# Mutating a minibinder against a Brevibacillus C39 family peptidase

Target, a C39 family peptidase from Brevibacillus: MKGFEQETSYWCGPATVKQVLHYINGSSKSQKSYAKELGTTTDGTDFSLIDDVLNDNQSKNKYVYTTHDSDQKYKFLDKIEYGIEHDYPVVLDLSIKPEYMPLYKKAVKGHILNASGYDWRDWELRLTDPFDQGGRGVTLGNTWHPADGVWKQIKIILEVQSFGNRHPWGLLASRM

Starting binder: HLTRDQKFFNGYRRVSRALEALLAELGNPSDEQQVSAVRELVKTFTPEEKRIFRMLLDQERAKLAYMATPEGQERARRGQ

Predicted complex (target, then binder):
Amino acid sequence: MKGFEQETSYWCGPATVKQVLHYINGSSKSQKSYAKELGTTTDGTDFSLIDDVLNDNQSKNKYVYTTHDSDQKYKFLDKIEYGIEHDYPVVLDLSIKPEYMPLYKKAVKGHILNASGYDWRDWELRLTDPFDQGGRGVTLGNTWHPADGVWKQIKIILEVQSFGNRHPWGLLASRM
Amino acid sequence: HLTRDQKFFNGYRRVSRALEALLAELGNPSDEQQVSAVRELVKTFTPEEKRIFRMLLDQERAKLAYMATPEGQERARRGQ
Repeated sequence: MKGFEQETSYWCGPATVKQVLHYINGSSKSQKSYAKELGTTTDGTDFSLIDDVLNDNQSKNKYVYTTHDSDQKYKFLDKIEYGIEHDYPVVLDLSIKPEYMPLYKKAVKGHILNASGYDWRDWELRLTDPFDQGGRGVTLGNTWHPADGVWKQIKIILEVQSFGNRHPWGLLASRM
Repeated sequence: HLTRDQKFFNGYRRVSRALEALLAELGNPSDEQQVSAVRELVKTFTPEEKRIFRMLLDQERAKLAYMATPEGQERARRGQ
């Protein structure tokens, strides 16, 4: 996936929006333009606004805000696969710790990036990170991370609405 | 070669895809048609797949029960 390095230390949101929309549309606006749409400040981006901005700038999909309980790891992994297989990069809000994602040398709180690949043989996820931690060139762009590590760090995701409509679980749970 | 997680996730994906394929074949079924068809599909599942299906049902039931509480209703109003 084509990555874009965040232009400021607080623009992981605008840069991730640019990455996702560039992938979906084949083109994108500047990070400054998306920062304005998101209302991004020096305190960062409100993750709850990202789905609205994505959905305002493409109509192929509908991104929806979701969270997961601790017993839903496999549903989370399935959402990542589904999004990638349908050309909808899944947007993540991570609280990164080096213990779980060793390419990072320092914690990164409230970090926004997207999933762009998966490997169930090696049990890894590829993330497209706009952040070059410490100017090292190690975390920037397409990097592979332990799937369990990403799961341990996840706070919120943006998935596509069509994932939730694949199965009538409410009906099945009530009748079976 | 495969880890416990890999084996379980492979089973999870088989159950999920079988359900998707069944429901796509039904077109625009009634609720009763869907439930009946899924019951028949589950009869063809391996013991592992039946356990996964039951786990998925139990997770949905727990979610529905929680969403019926005042605490669950408050969380839903917050968009979580």

All structures and outcomes here are computed predictions, and none rests on measurement.

## Round 1: leucine in place of Gln6, asparagine in place of Arg75

Binder Gln6 hydrogen-bonds to the backbone of target Trp120 and Arg121, while binder Arg75 grazes target Thr67. The takeaway is that predicted binding holds about steady, so the starting design remains the incumbent. Leu6 cannot make those bonds, but a new contact between binder Leu2 and target Trp123 may compensate.

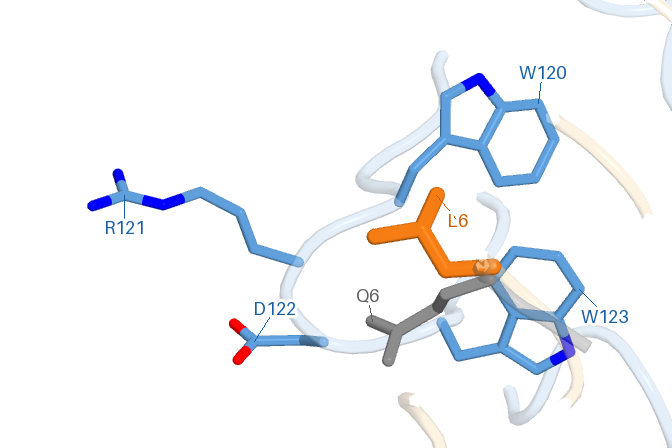
Leucine (orange) in place of Gln6 (gray), with target residues Trp120, Arg121 and Trp123 (blue). The close-ups each come from a single predicted structure, whose polar contacts are dashed; the text counts only contacts that most of the models share.

## Round 2: methionine in place of Phe8, threonine of Ser16, valine of Leu22, leucine of Val35

Phe8 rests on target Tyr74, Ser16 hydrogen-bonds to target His167, and Val35 meets target Leu171 and Arg175. Leu22 has no stable partner. The predicted outcome is an improvement, and this becomes the incumbent. Met8 retains Tyr74, Thr16 lies against His167, and the longer Leu35 also reaches target Met176. Fuller nonpolar packing may help, though no mutation is isolated.

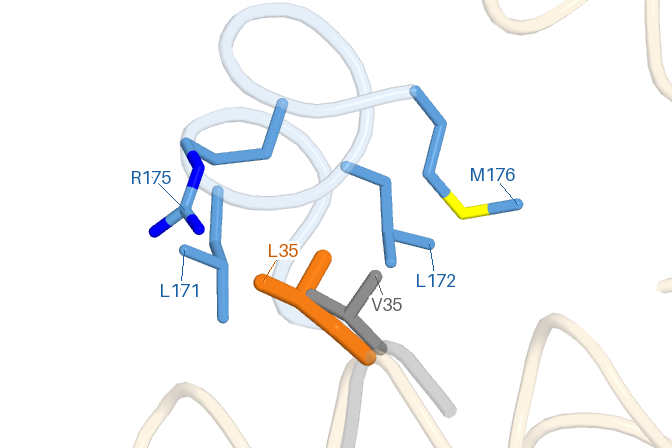
Leucine in place of Val35, with target Leu171, Arg175 and Met176.

## Round 3: proline in place of Arg61, phenylalanine in place of Arg75

Binder Arg61 hydrogen-bonds to the backbone of target Ala173 and Met176; binder Arg75 brushes target His68. With both replaced, binding drops in the model, and the incumbent stays. Neither new residue holds a contact. Proline probably costs both the hydrogen bonds and some regularity in the third helix.

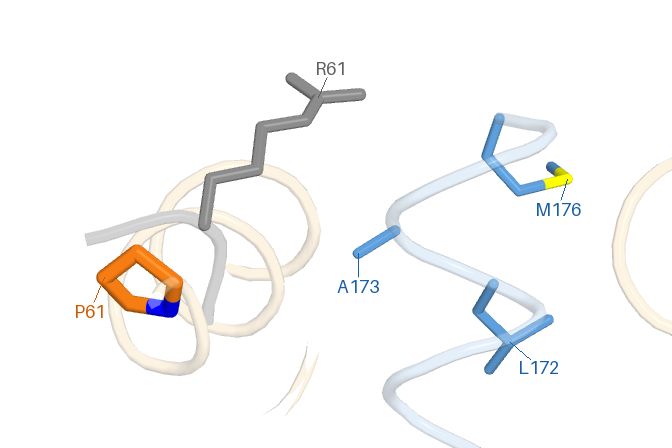
Proline in place of Arg61, with target Ala173 and Met176.

## Round 4: valine in place of Asp5, phenylalanine in place of Arg13

Asp5 forms a salt bridge with target Lys73 and a hydrogen bond with target Tyr74. Arg13 pairs with target Glu81. The takeaway is that predicted binding deteriorates sharply, and the pair is rejected. Both nonpolar replacements merely skim these partners, suggesting that this patch needs complementary charges.

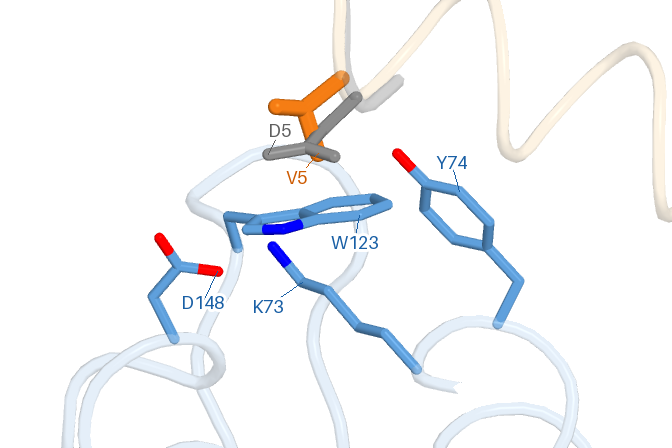
Valine in place of Asp5, with target Lys73, Tyr74 and Trp123.

## Round 5: phenylalanine in place of Asp5, tyrosine in place of Leu35

Asp5 again gives up its pairing with target Lys73, while Leu35 sits against target Leu171, Arg175 and Met176. The computed outcome is a decline, leaving the incumbent unchanged. Phe5 packs against target Lys73, Tyr74 and Leu77, but Tyr35 loses Leu171, and binder Gln6 loses its hydrogen bonds. The added packing apparently cannot cover these losses.

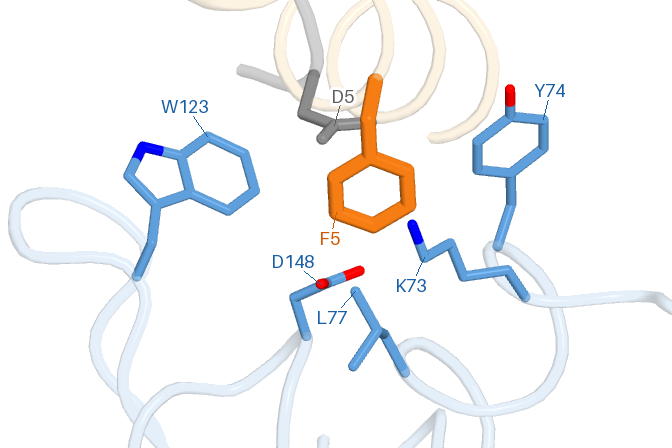
Phenylalanine in place of Asp5, with target Lys73, Tyr74 and Leu77.

## Round 6: tryptophan in place of Gln34, tyrosine in place of Lys63

Gln34 touches target Leu171, and Lys63 sits near the like-charged target Lys75. With these mutations, modelled binding rises, giving a new incumbent. Trp34 spreads over target Pro168, Leu171 and Leu172. Tyr63 hydrogen-bonds to the backbone of target Thr67, and binder Glu60 now pairs with Lys75. Broader hydrophobic cover and relieved repulsion could each contribute.

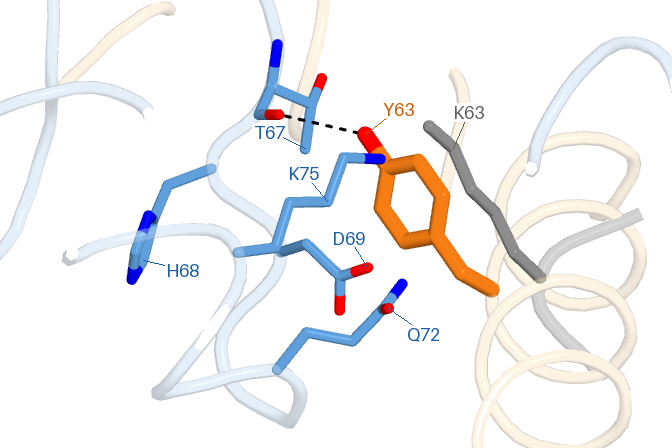
Tyrosine in place of Lys63, with target Thr67, Asp69 and Lys75.

## Round 7: isoleucine in place of Val38, arginine of Glu60, isoleucine of Met67, proline of Gly72

Val38 contacts target Leu172, Glu60 bonds with target Gln72 and Lys75, and Met67 touches target Thr67. Binder Gly72 has no lasting contact. The takeaway is a steep fall in predicted binding, and the incumbent stands. Arg60 pairs instead with target Asp69 and Asp71, Ile38 adds target Met176, and Ile67 loses contact. The binder shifts on the target, so the charge reversal is only one possible cause.

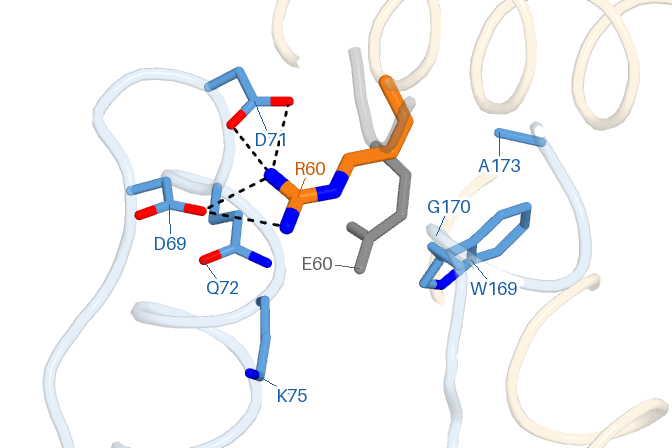
Arginine in place of Glu60, with target Asp69, Asp71, Gln72 and Lys75.

## Round 8: methionine in place of Arg4, valine in place of Ala18

Neither first-helix residue steadily touches the target. The predicted outcome is a decline, and neither mutation is kept. Met4 only grazes target Tyr74, and Val18 makes no stable contact. The contacts do not explain this result, although valine generally suits helices less well than alanine.

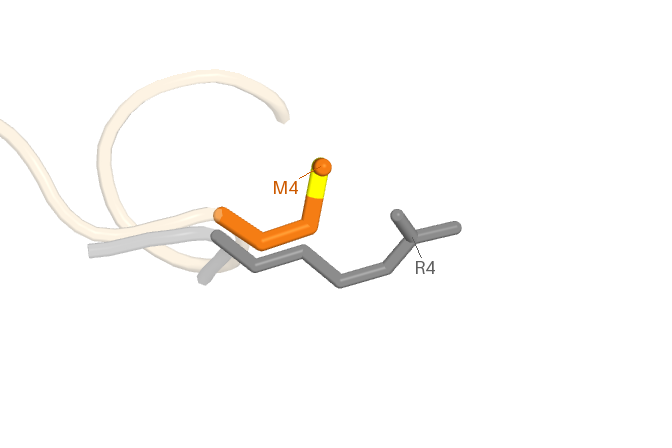
Methionine in place of Arg4, with no target residue close enough to draw.

## Round 9: methionine in place of Glu20, isoleucine in place of Arg78

Glu20 bridges to target Arg166 and touches target Pro168, but lies near the like-charged target Asp78. Binder Arg78 brushes target Tyr65. After the change, binding drops in the model, so the incumbent remains. Met20 rests on target Tyr82, and Ile78 has no partner. Losing the salt bridge may outweigh removing the repulsion.

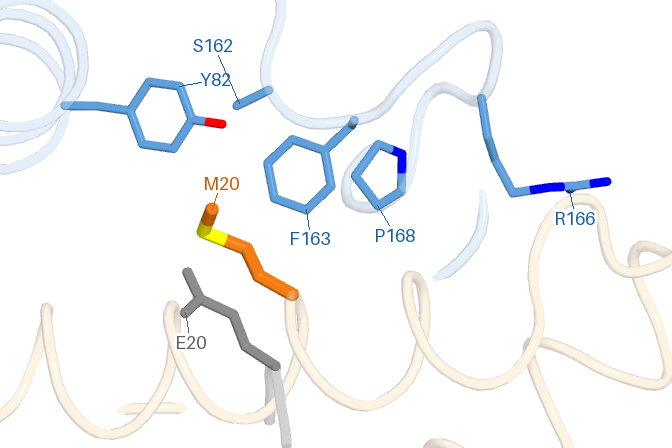
Methionine in place of Glu20, with target Tyr82, Arg166 and Pro168.

## Round 10: valine in place of Gly11, glutamate in place of Arg51

Gly11, in the first helix, and Arg51, in the third, lack steady target contacts. The takeaway is that predicted binding improves, and both mutations enter the incumbent. The new residues also lack contacts, but binder Tyr12 gains target Trp169, binder Thr16 and Leu19 gain target Phe163, and binder Glu20 moves off target Arg166. The effect seems indirect, perhaps from replacing a flexible glycine within a helix.

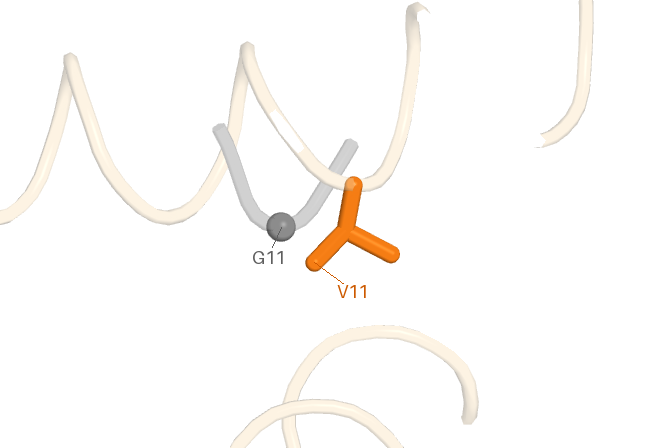
Valine in place of Gly11, with no target residue near enough to show.

## Round 11: valine in place of Leu19, asparagine in place of Gln80

Leu19 nestles against target Phe163, Pro168 and Leu172, while terminal Gln80 skims target Tyr65 and Thr67. The computed outcome is a large decline, and the pair is discarded. Val19 reaches only target Trp169, Asn80 has no steady partner, and other first-helix packing disappears. Valine is probably too short for this hydrophobic patch.

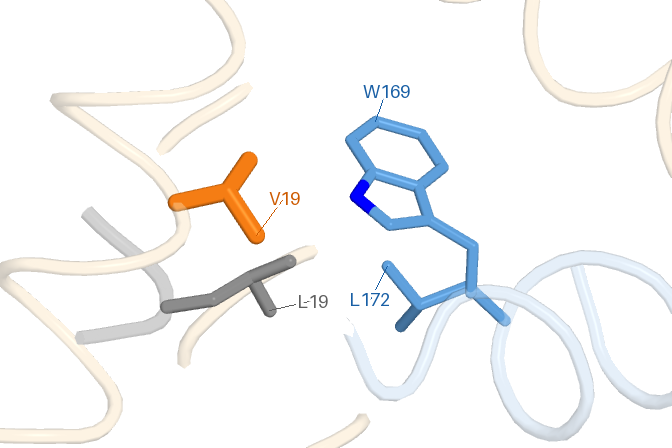
Valine in place of Leu19, with the old binder laid onto the new pose beside target Trp169 and Leu172.

## Round 12: serine in place of Tyr12, tyrosine in place of Gln59

Tyr12 spans target Tyr74, Lys75, Asp78 and Trp169; Gln59 has no stable contact. With both replaced, modelled binding drops steeply, and the incumbent holds. Ser12 scarcely reaches Tyr74, and Tyr59 only brushes target Asp71 and Gln72. Removing a ring that links two target helices is the likelier cause.

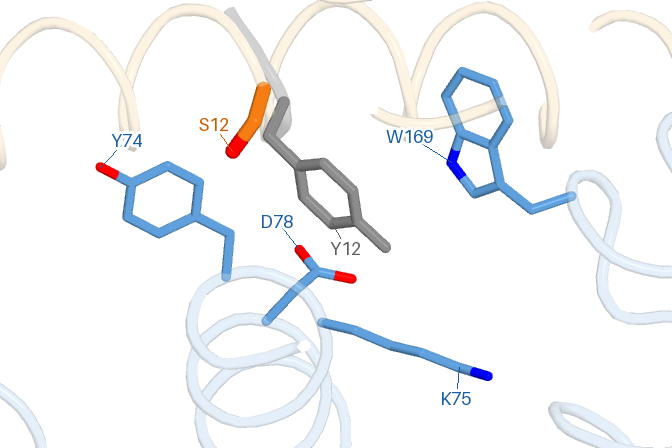
Serine in place of Tyr12, with target Tyr74, Lys75, Asp78 and Trp169.

## Round 13: lysine in place of Phe9, tyrosine in place of Glu20

Phe9 packs among target Tyr74, Leu77, Asp78, Trp120 and Trp123. Glu20 now lies against target Tyr82, Ser162 and Phe163. The takeaway is that predicted binding deteriorates, so neither mutation is retained. Lys9 forms salt bridges with target Asp78 and Glu81 but loses Tyr74, while Tyr20 trades Ser162 for target Pro168. The new charge pairs seem a poor substitute for aromatic packing.

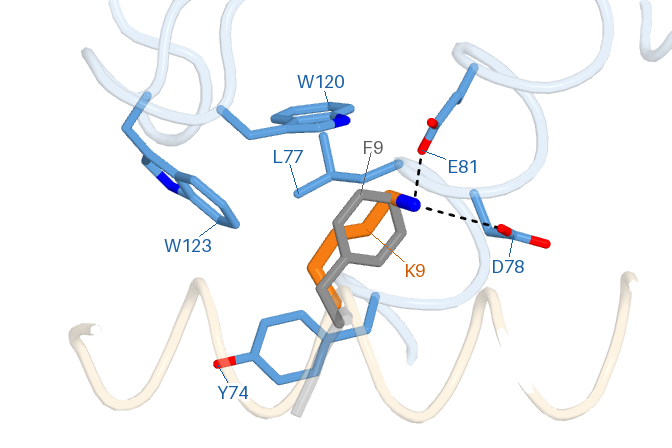
Lysine in place of Phe9, with target Tyr74, Asp78, Glu81, Trp120 and Trp123.

## Round 14: asparagine in place of Asp5, aspartate in place of Leu64

Asp5 pairs with target Lys73 but sits near the like-charged target Asp148. Leu64 covers target Gly170. The predicted outcome is a decline, and the incumbent is unchanged. Asn5 hydrogen-bonds to target Lys73, Tyr74 and Asp148, while Asp64 makes only glancing contact. Every replacement of Asp5 forfeits the salt bridge, a plausible common cause, though each comes with another mutation.

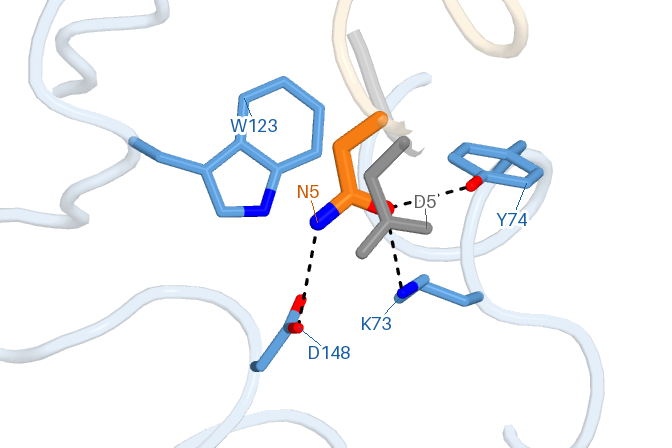
Asparagine in place of Asp5, with target Lys73, Tyr74 and Asp148.

## Round 15: leucine in place of Phe9, phenylalanine of Leu23, lysine of Leu35, methionine of Leu57

Phe9 occupies the patch around target Tyr74, and Leu23 touches target Phe163. Leu35 meets target Leu171, Arg175 and Met176, and Leu57 meets target Trp169, Leu172 and Met176. With these mutations, binding drops in the model, and the incumbent stays. Leu9 loses target Leu77 and Asp78, Lys35 loses Leu171, Phe23 gains it, and Met57 exchanges Met176 for target Ala173. Thinner packing at positions 9 and 35 may be responsible.

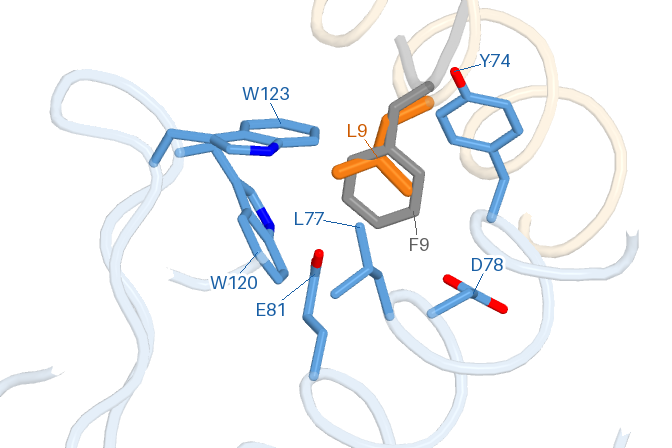
Leucine in place of Phe9, with target Tyr74, Leu77, Asp78, Trp120 and Trp123.

## The final design

The best design combines the mutations of rounds 2, 6 and 10. It is predicted to bind far better than the start, with a confidently modelled interface.

Final binder: HLTRDQKMFNVYRRVTRALEAVLAELGNPSDEQWLSAVRELVKTFTPEEKEIFRMLLDQERAYLAYMATPEGQERARRGQ

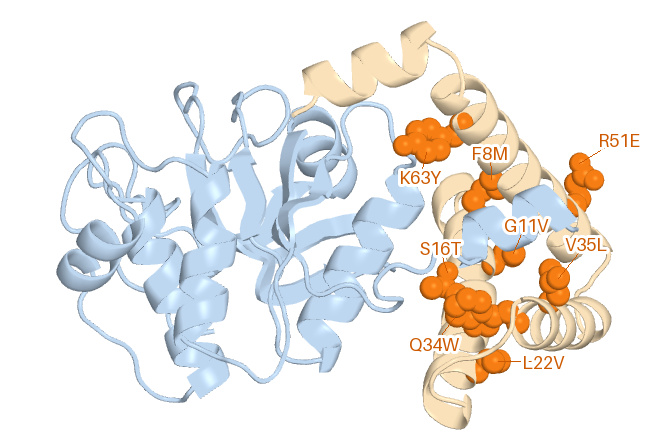
The final complex, with the target pale blue, the binder pale orange and mutated side chains as orange spheres.

## What the target wants

Because mutations come in groups, preferences at single positions are inferences. The predictions favor aromatic rings at binder positions 9 and 12, against the target surface around Tyr74. They also favor substantial nonpolar side chains, namely binder Leu19, Trp34, Leu35 and Leu57, over target Phe163 and the helix from Pro168 to Arg175.

Around this core, they favor matched charges: binder Asp5, Arg13 and Glu60 opposite target Lys73, Glu81 and Lys75, respectively. Binder Arg61 supplies hydrogen bonds to the target backbone, and position 63 appears better without a positive charge.

The changes to avoid, by these predictions, are shrinking the core side chains, neutralizing or reversing the paired charges, and placing proline within the third helix.